The target is large ribosomal subunit protein bL17: MPGTRKLGRDTAHRTAMLRGMVTFLLENGKIETTVTRAKEVRSLTEKLITLAQENNLHNQRMALSFITKEDVTHKLFSEIAPKYADRKGGYTRITKIGPRRGDAAEMAIIELI

The starting binder is an antibody Fv, with heavy-chain and light-chain variable domains: VH: DVQLQESGPSLVKPSQTLSLTCSVTGDSIDDKVWSWIRKFPGNRLEYMGFVFIPGIRDYNPSLKSRISITRDTSKNQYYLDLNSVTTEDTATYYCANNNLKYWGQGTLVTVSA VL: DIVLTQSPATLSVTPGNSVSLSCRASQSVLNELHWYQQKSHESPRLLIKYASTLMSGIPSRFSGSGSGTDFTLSINSVETEDFGMYFCQQDASDPITFGGGTKLEIK

Folding the sequences together gives this model.
């Protein structure tokens, strides 16, 4: 990858966007976005749900460093993760809903199962 | 069944960067947290930091200006870079998983002119 | 940083006798205190997590107790394979820290 300063700023903005989207998905159970973003949100969300299968202070602090709302982090550990105790991954579903008006971006709904 | 193995140079000169690799077998690194710990002469253990998904990593404050922990999921490896080393960085370096149950064998790195 | 003070630094014991190793935290770590054994030329081995939960495969002569700031690792009827270093570790507060260790050696 070319120079870390330029990529670092772009990566920081992208990470901030993904943090917000993952927080929203955990809070509301679903979010509409582009297919590309839905796949990234899925990857991050499912890894956080897997982390939360072990409920300890260390893991809570890790989740808090990413999830932007403290109450959503608590919801992840107390409500969301326990629903999937018998699963390894596959906690979300992406449903494609066709192109968006304007720029024709391929859109999807990602939701917690 | 998870196995971790450290690799890298056993001798590094002062002011250089110490670079180590942890190779993980028996599990994927993609959805889990991976740590580096070191043991100084005299049996003092120091937790150095961890890496997880993008946006979730943290380092011991004592090392924060010098340390970087990165990963390559395609190779199932993660890495330690410690910059500007001194003789006080001479230690046995271990890679380990999140709950520090699975440890590598350790690799002694000597920092000497 | 939470300082974990282990005592004694060295404990000499005849096999067959029982021992207790102490770990004292500079502030409460609740039950998030873990115990490791490290023999010469080996990696640390997790013995007990969360103060008192014995890990699978660890002999029942090992037990842990305590909460808050005062923790104890007990070994009933020490066997020759038990000699080595013992470390406590906390992950209640960042950064994760280890105690200075207790060396268990033959008397």
């Amino acid at each position: 990858m070319p120079g870390t300063r330029k990529l670092g700023r772009d990566t920081a903005h992208r990470t901030a966007m993904l943090r917000g989207m993952v927080t929203f998905l955990l809070e509301n159970g679903k979010i509409e976005t582009t297919v590309t973003r839905a796949k990234e949100v899925r990857s991050l969300t499912e890894k956080l749900i897997t982390l939360a299968q072990e409920n300890n202070l260390h893991n809570q602090r890790m989740a808090l460093s990413f999830i932007t709302k403290e109450d959503v982090t608590h919801k992840l550990f107390s409500e969301i993760a326990p629903k999937y105790a018998d699963r390894k991954g596959g906690y979300t579903r992406i449903t494609k809903i066709g192109p968006r008006r304007g720029d024709a971006a391929e859109m999807a709904i990602i939701e917690l199962i | 069944d998870v196995q971790l193995q450290e690799s890298g140079p056993s001798l590094v000169k002062p002011s250089q960067t110490l670079s180590l690799t942890c190779s993980v077998t028996g599990d994927s690194i993609d959805d889990k947290v991976w740590s580096w710990i070191r043991k100084f002469p005299g049996n003092r253990l120091e937790y150095m930091g961890f890496v997880f998904i993008p946006g979730i990593r943290d380092y011991n404050p004592s090392l924060k200006s010098r340390i970087s922990i990165t990963r390559d999921t395609s190779k199932n490896q993660y890495y330690l870079d410690l910059n500007s080393v001194t003789t006080e960085d001479t230690a046995t370096y271990y890679c380990a998983n999140n709950n520090l149950k699975y440890w590598g064998q350790g690799t002694l790195v000597t920092v000497s002119a | 940083d939470i300082v974990l003070t282990q005592s004694p630094a060295t404990l000499s014991v005849t096999p067959g006798n029982s021992v207790s190793l102490s770990c004292r935290a500079s502030q409460s770590v609740l039950n998030e205190l873990h115990w490791y054994q490290q023999k010469s030329h080996e990696s640390p081995r997790l013995l007990i997590k969360y103060a008192s939960t014995l890990m699978s495969g660890i002999p029942s002569r090992f037990s842990g107790s305590g909460s808050g700031t005062d923790f104890t690792l007990s070994i009933n009827s020490v066997e020759t394979e038990d000699f080595g270093m013992y470390f406590c570790q906390q992950d209640a507060s960042d950064p994760i820290t280890f105690g200075g260790g207790t060396k268990l050696e033959i008397k």

The site is largely helical. Heavy-chain CDR-H2 lies against a hydrophobic patch formed by target Leu44, Leu48, Leu51, Met62 and Phe66, with target Lys47 alongside. The light chain meets a more polar stretch comprising target Glu54, Asn56, Leu57 and Arg61, and both chains contact target His58. Residues are numbered sequentially along each chain, not by an antibody convention.

All structures and outcomes described here are computed, and none rests on a binding measurement. Each candidate is made from, and compared with, the best design so far, called the incumbent.

## Candidate 1: Val33Phe, Ile53Thr and Ile96Arg

Heavy-chain Val33Phe and Ile53Thr, combined with light-chain Ile96Arg, greatly reduce predicted binding. In the incumbent, heavy-chain Val33 rests on target Met62, heavy-chain Ile53 on target Leu44, Lys47 and Leu48, and light-chain Ile96 on target His58. The candidate has no reliable pose. Added bulk, polarity or charge could each disturb this packing, but their effects cannot be separated.

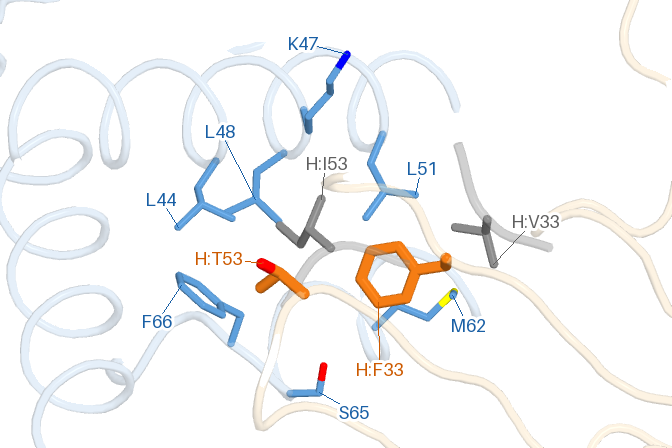
Heavy-chain Ile53Thr and Val33Phe, with old side chains in gray, new ones in orange, and target residues including Leu44, Lys47 and Met62 in blue. Throughout, dashed lines are the polar contacts of just the one model drawn; only those that persist from model to model count as bonds in the text.

## Candidate 2: Phe50Asp

Heavy-chain Phe50Asp is computed to be strongly unfavorable. The phenylalanine lies against target His58 and Met62, and with aspartate the complex is no longer confidently modelled. A short carboxylate probably cannot replace the ring's broad surface, and it is costly to bury beside a methionine.

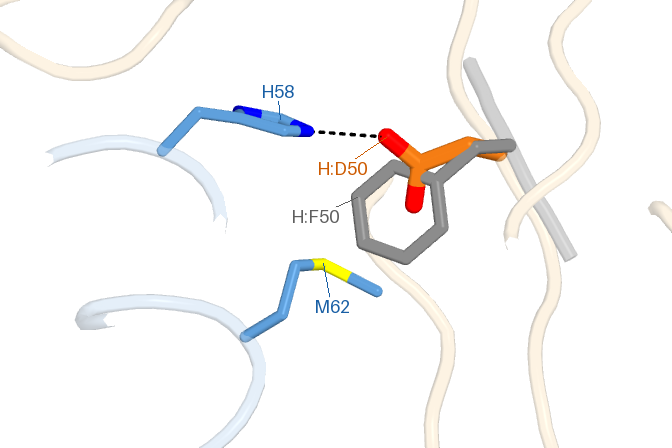
Heavy-chain Phe50Asp beside target His58 and Met62.

## Candidate 3: Val33Ser and Ala92Glu

Pairing heavy-chain Val33Ser with light-chain Ala92Glu gives a candidate that substantially underperforms in silico. The valine contacts target Met62, while the alanine backbone hydrogen-bonds to target Arg61. The new contacts cannot be assigned. Glutamate might be expected to attract the arginine, but it may fit poorly, or the loss of hydrophobic contact with serine may dominate.

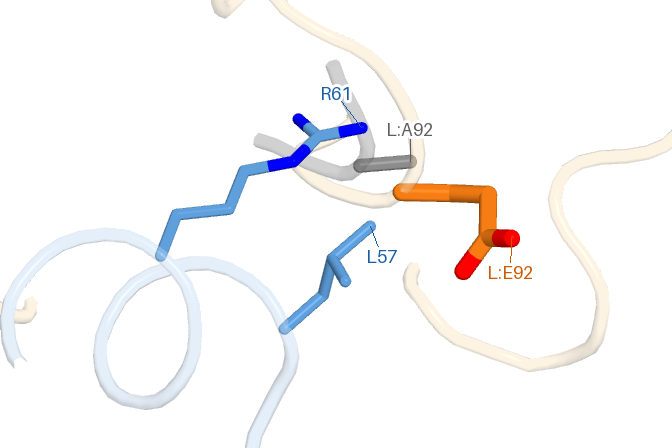
Light-chain Ala92Glu with target Leu57 and Arg61.

## Candidate 4: Phe52Val, Pro54Trp and Ser93Gln

With heavy-chain Phe52Val and Pro54Trp and light-chain Ser93Gln, the Fv is predicted to bind far more weakly. The phenylalanine covers target Lys47 and Leu51, whereas the proline only grazes target Leu44 and Phe66, and the serine target Arg61. No dependable pose emerges. Losing a well-placed ring and crowding the loop with tryptophan are both plausible causes.

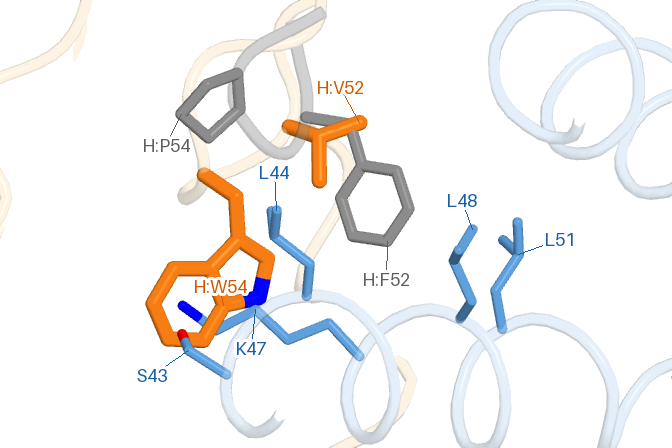
Heavy-chain Pro54Trp and Phe52Val laid onto the incumbent's pose, near target Leu44, Lys47 and Leu51.

## Candidate 5: Asp30Gln and Ile96Ser

Heavy-chain Asp30Gln with light-chain Ile96Ser is far inferior by the score. The aspartate forms a salt bridge with target Lys47, and the isoleucine sits against target His58. Removing a charge and a hydrophobic side chain may weaken both regions at once, although the candidate's placement is too uncertain to show this.

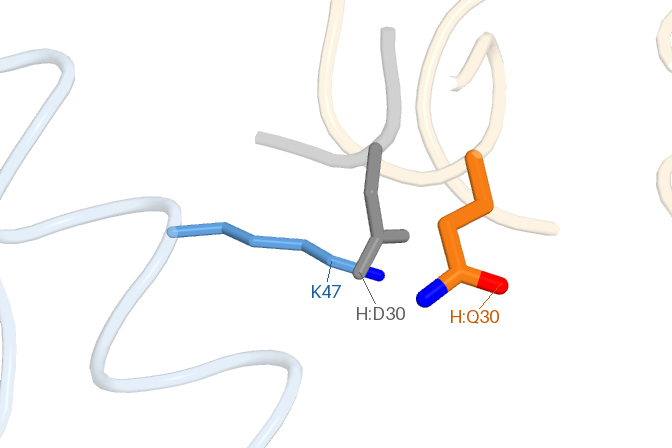
Heavy-chain Asp30Gln opposite target Lys47.

## Candidate 6: Asp30Gln

When heavy-chain Asp30Gln is made alone, predicted binding is again sharply reduced, and the pose is unresolved. This substitution is therefore sufficient for a large loss. Glutamine can hydrogen-bond but offers no countercharge to target Lys47, which suggests that the starting interface depends on the salt bridge.

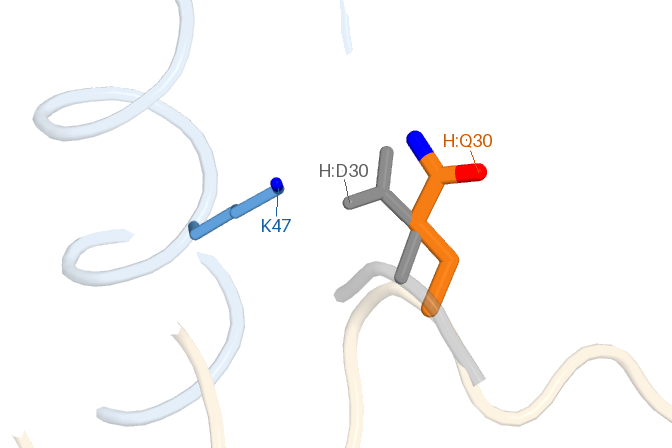
The single substitution heavy-chain Asp30Gln, with target Lys47.

## Candidate 7: Pro54Leu, Glu32Gly and Asp91Pro

Heavy-chain Pro54Leu and light-chain Glu32Gly and Asp91Pro are together computed to be highly unfavorable. Light-chain Glu32 contacts target Leu57 and hydrogen-bonds to its backbone. Light-chain Asp91 touches target His58 and bonds through its own backbone to target Arg61. No trustworthy pose remains. Each substitution adds or removes a proline or glycine, so altered loop shape may compound the loss of contacts.

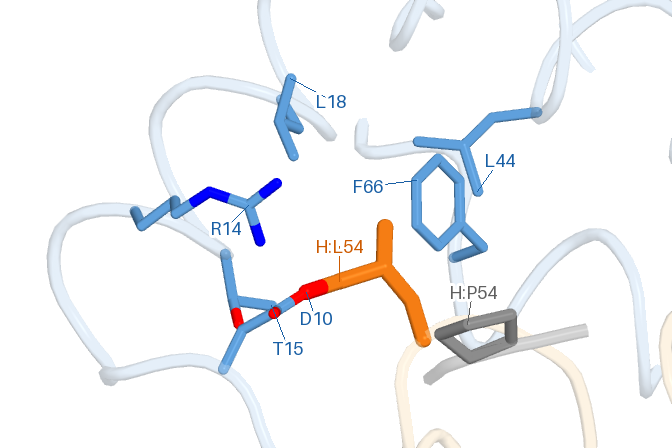
Heavy-chain Pro54Leu among target residues including Leu18, Leu44 and Phe66.

## Candidate 8: Ile53Phe

Heavy-chain Ile53Phe underperforms in silico by a wide margin. Isoleucine fits against target Leu44, Lys47 and Leu48, whereas the phenylalanine variant cannot be placed with confidence. Both residues are hydrophobic, so the likely difficulty is shape: a rigid ring may be too broad for this space.

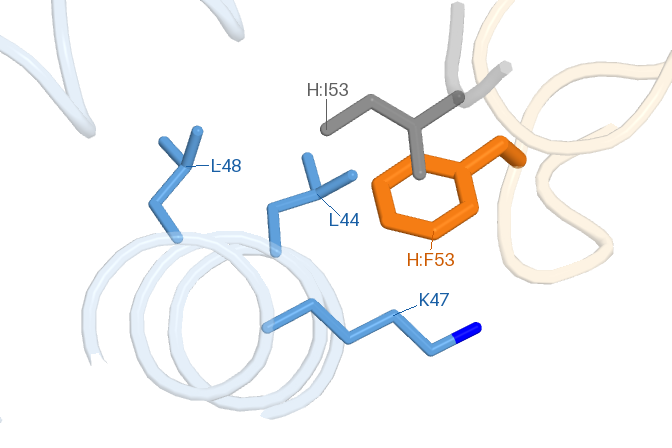
Heavy-chain Ile53Phe with target Leu44, Lys47 and Leu48.

## Candidate 9: Phe52Trp

The heavy-chain Phe52Trp variant is predicted to bind much more weakly. The original ring's packing against target Lys47 and Leu51 gives way to an ill-defined complex. Aromatic character alone appears insufficient here, perhaps because the larger indole does not fit against the helix.

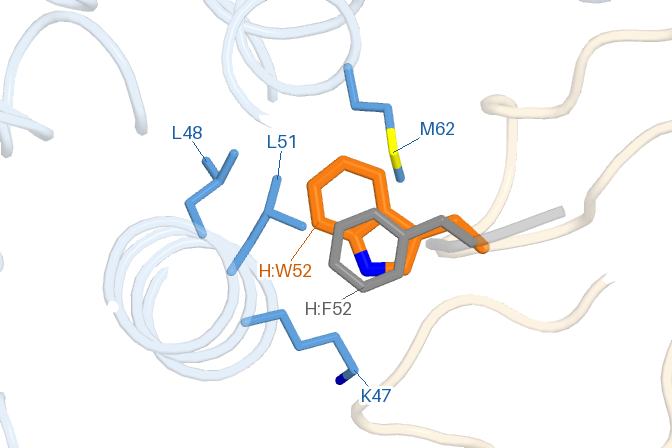
Heavy-chain Phe52Trp near target Lys47, Leu48, Leu51 and Met62.

## Candidate 10: Glu32Tyr

Light-chain Glu32Tyr is markedly inferior by the score, and the starting design remains the incumbent. Glutamate both lies against target Leu57 and hydrogen-bonds to its backbone, while tyrosine yields no credible pose. The bulky ring probably cannot reproduce the geometry of that bond.

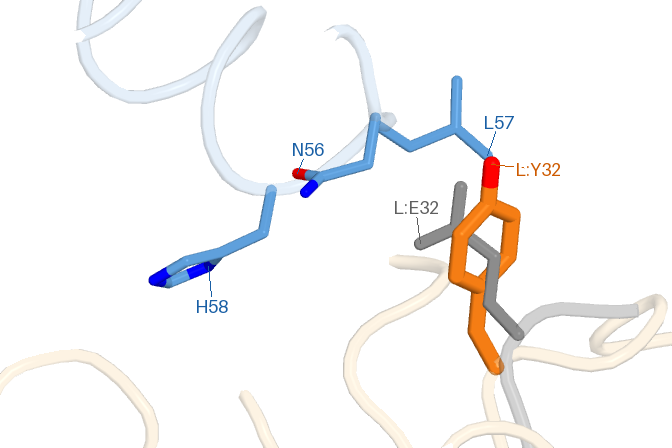
Light-chain Glu32Tyr beside target Asn56, Leu57 and His58.

## Candidate 11: Trp34Ser

Heavy-chain Trp34Ser improves predicted binding, and this candidate becomes the incumbent. Neither tryptophan nor serine makes steady contact with the target. Elsewhere, heavy-chain Asn98 loses its hydrogen bonds to target His58 and Asn59, heavy-chain Asn99 gains a bond to target Asn59, and light-chain Tyr50 settles against target Glu54. The effect seems indirect, possibly because removing a large side chain lets CDR-H3 shift.

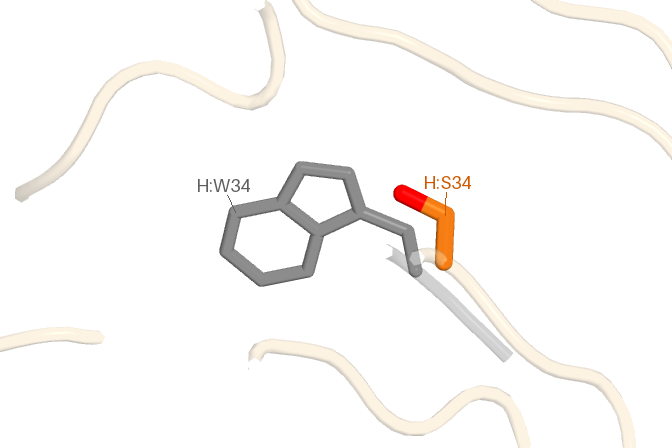
Heavy-chain Trp34Ser, with no target residue near enough to be drawn.

## Candidate 12: Asn99Tyr, Tyr50His and Ser93Lys

Heavy-chain Asn99Tyr with light-chain Tyr50His and Ser93Lys underperforms the new incumbent in silico. Heavy-chain Tyr99 trades the hydrogen bond to target Asn59 for packing against target His58. Light-chain His50 only brushes target Asn56, where tyrosine packs against and bonds to both that residue and target Glu54. The new lysine, like the serine, scarcely reaches target Arg61.

Light-chain Glu32 also loses its bond to target Leu57, light-chain Asp94 loses its packing against target Arg61, and heavy-chain Arg71 comes near the like charge of target Lys47. The depleted hydrogen bonding plausibly explains the result, although no one substitution can be blamed.

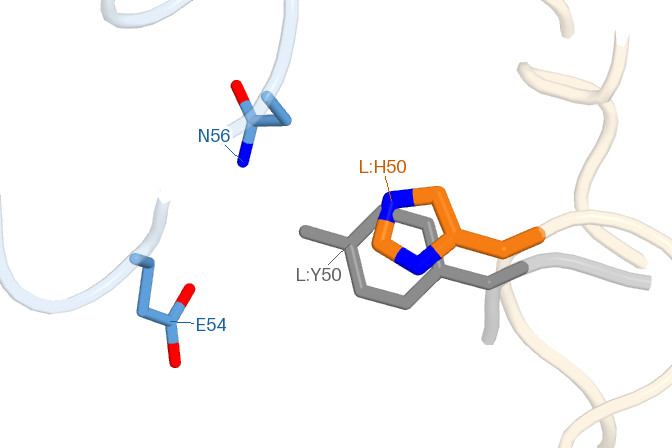
Light-chain Tyr50His with target Glu54 and Asn56.

## Candidate 13: Ile53Met, Asn99Gln and Asp91Met

Carrying heavy-chain Ile53Met and Asn99Gln and light-chain Asp91Met, this candidate is predicted to bind more tightly and replaces the incumbent. Heavy-chain Met53 keeps the contacts with target Leu44, Lys47 and Leu48 and extends to target Phe66. Heavy-chain Gln99 retains the bond to target Asn59, and light-chain Met91 the contacts with target His58 and Arg61. Heavy-chain Phe52 now reaches target Met62, while heavy-chain Asp31 withdraws from target Lys47.

Flexible methionine may follow the hydrophobic patch in a way that phenylalanine at heavy-chain position 53 cannot, but the gain belongs to the three substitutions jointly.

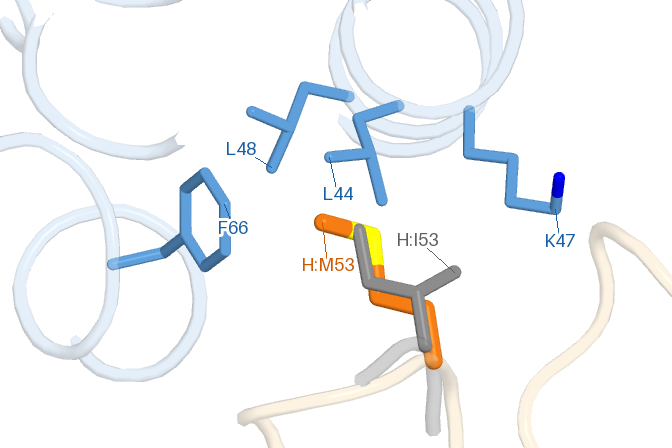
Heavy-chain Ile53Met with target Leu44, Lys47, Leu48 and Phe66.

## Candidate 14: Phe52Asp

Predicted binding is severely reduced by heavy-chain Phe52Asp. The incumbent's ring spans target Lys47, Leu51 and Met62, and without it the pose becomes unreliable. Any attraction between aspartate and the lysine apparently fails to repay the lost nonpolar packing.

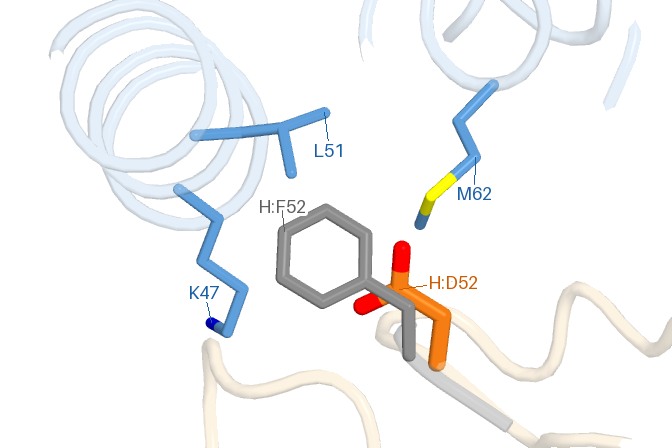
Heavy-chain Phe52Asp laid onto the incumbent's pose, with target Lys47, Leu51 and Met62.

## Candidate 15: Asp30Gln, Met53Ile and Tyr50Ala

The combination of heavy-chain Asp30Gln and Met53Ile with light-chain Tyr50Ala is computed to be unfavorable. Glutamine reduces the salt bridge with target Lys47 to a glancing contact, isoleucine falls short of target Phe66, and alanine gives up target Glu54 and Asn56. Heavy-chain Phe52 loses target Met62, although heavy-chain Asp31 regains target Lys47. Any of these losses could contribute. The complex keeps a defined pose despite Asp30Gln, which suggests that it depends less on that salt bridge than the starting design does.

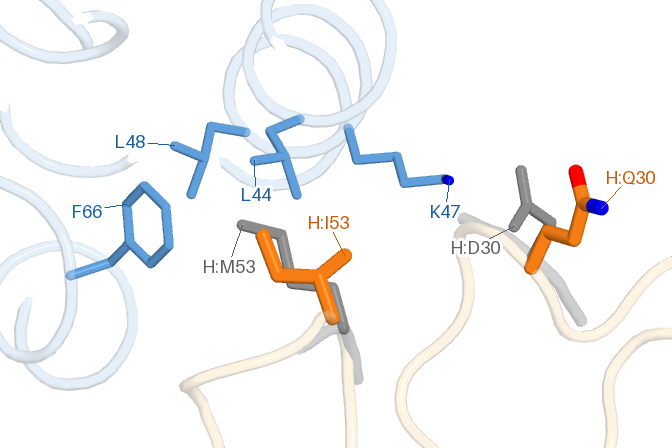
Heavy-chain Met53Ile and Asp30Gln near target Leu44, Lys47, Leu48 and Phe66.

## Candidate 16: Phe52Tyr and Arg57Tyr

Heavy-chain Phe52Tyr and Arg57Tyr together outperform the incumbent in silico, and both are carried forward. Heavy-chain Tyr52 preserves the packing against target Lys47, Leu51 and Met62 and adds a hydrogen bond to the backbone of that lysine. Heavy-chain Gln99 gains a bond to target His58, and light-chain Leu30 meets target Leu57. The added hydroxyl is an attractive explanation, since it supplies a polar anchor without tryptophan's width. Heavy-chain position 57 makes no steady target contact before or after, but it may contribute indirectly.

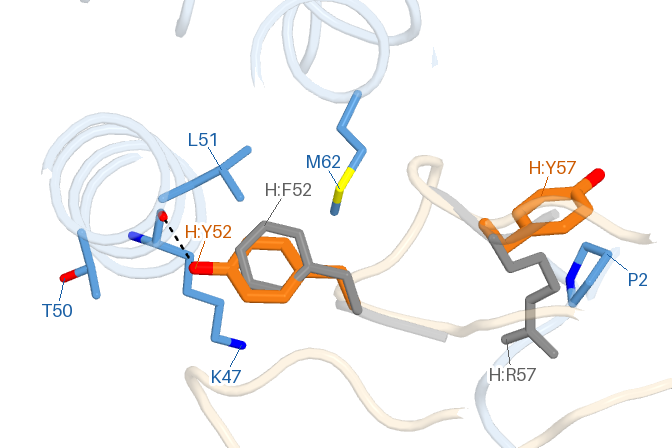
Heavy-chain Phe52Tyr and Arg57Tyr, with target residues including Lys47, Leu51 and Met62.

## Candidate 17: Tyr52Phe and Met91Asn

Heavy-chain Tyr52Phe with light-chain Met91Asn is inferior by the score. Phenylalanine keeps the ring's packing but loses the bond to the target Lys47 backbone. Asparagine still touches target His58 but lacks the backbone bond to target Arg61. The newly acquired contacts of heavy-chain Gln99 and light-chain Leu30 disappear, and heavy-chain Arg71 approaches target Lys47. The result is consistent with a useful tyrosine hydroxyl, though the second substitution prevents a clean test.

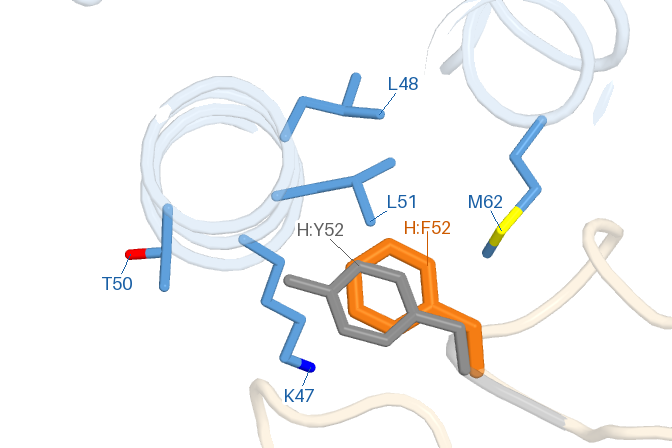
Heavy-chain Tyr52Phe among target residues including Lys47, Leu51 and Met62.

## Candidate 18: Ile56Leu, Tyr57Lys and Lys49His

With heavy-chain Ile56Leu and Tyr57Lys and light-chain Lys49His, predicted binding is greatly reduced. In the incumbent, heavy-chain Ile56 rests on target Met62 and Phe66, heavy-chain Tyr57 has no lasting target contact, and light-chain Lys49, a framework residue, forms a salt bridge with target Glu54. The candidate cannot be positioned reliably. The shorter, mostly neutral histidine probably forfeits the salt bridge, but leucine's different branching or the new lysine's charge could also matter.

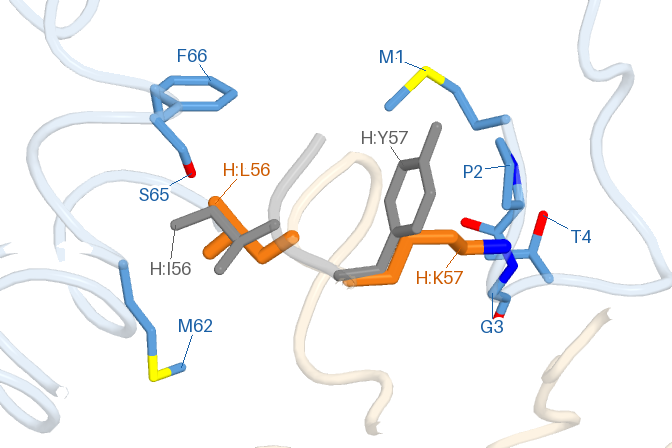
Heavy-chain Ile56Leu and Tyr57Lys laid onto the incumbent's pose, with target Met62, Ser65, Phe66 and the target's N-terminal residues.

## The resulting design and the target's preferences

The best design overall is candidate 16, which has a confidently modelled interface and far outperforms the starting Fv in silico. It carries heavy-chain Trp34Ser, Phe52Tyr, Ile53Met, Arg57Tyr and Asn99Gln, together with light-chain Asp91Met.

Its sequence is: VH: DVQLQESGPSLVKPSQTLSLTCSVTGDSIDDKVSSWIRKFPGNRLEYMGFVYMPGIYDYNPSLKSRISITRDTSKNQYYLDLNSVTTEDTATYYCANNQLKYWGQGTLVTVSA VL: DIVLTQSPATLSVTPGNSVSLSCRASQSVLNELHWYQQKSHESPRLLIKYASTLMSGIPSRFSGSGSGTDFTLSINSVETEDFGMYFCQQMASDPITFGGGTKLEIK

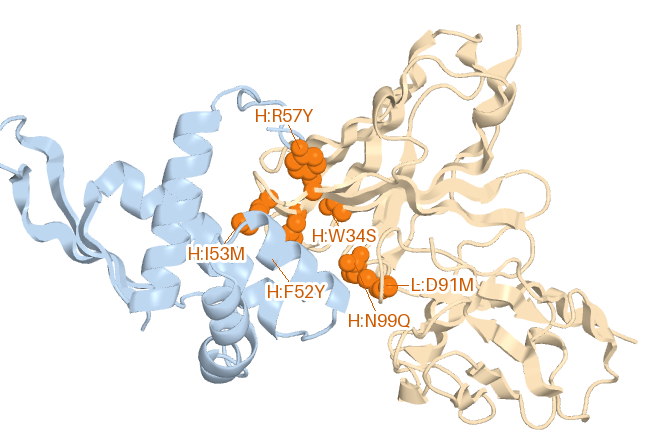
The whole final complex, with the target in pale blue, the binder in pale orange, and side chains that differ from the start as orange spheres.

The predictions favor closely fitted packing on the target's hydrophobic helices. In the heavy chain, this means phenylalanine at 50, tyrosine at 52 to combine packing with a bond to the target backbone, flexible methionine at 53, and aliphatic residues at 33 and 56. A small serine at heavy-chain 34, away from the target, is the only substitution shown to be favorable on its own.

Around this core, the predictions favor complementary polar groups. Heavy-chain Asp30 pairs with target Lys47, light-chain Lys49 with target Glu54, and light-chain Asp94 with target Arg61, which also bonds to the light-chain backbone at 91 and 92. Light-chain Tyr50 bonds to target Glu54 and Asn56, and light-chain Glu32 to the backbone of target Leu57. Target His58 takes a hydrogen bond from heavy-chain Gln99 and nonpolar contact from light-chain Met91 and Ile96.

The changes most clearly disfavored, each computed in isolation, are aspartate at heavy-chain 50 or 52, tryptophan at heavy-chain 52, phenylalanine at heavy-chain 53, tyrosine at light-chain 32, and neutral glutamine at heavy-chain 30. In these models, the site accepts modest extensions of existing contacts more readily than large new rings or charges within its hydrophobic core.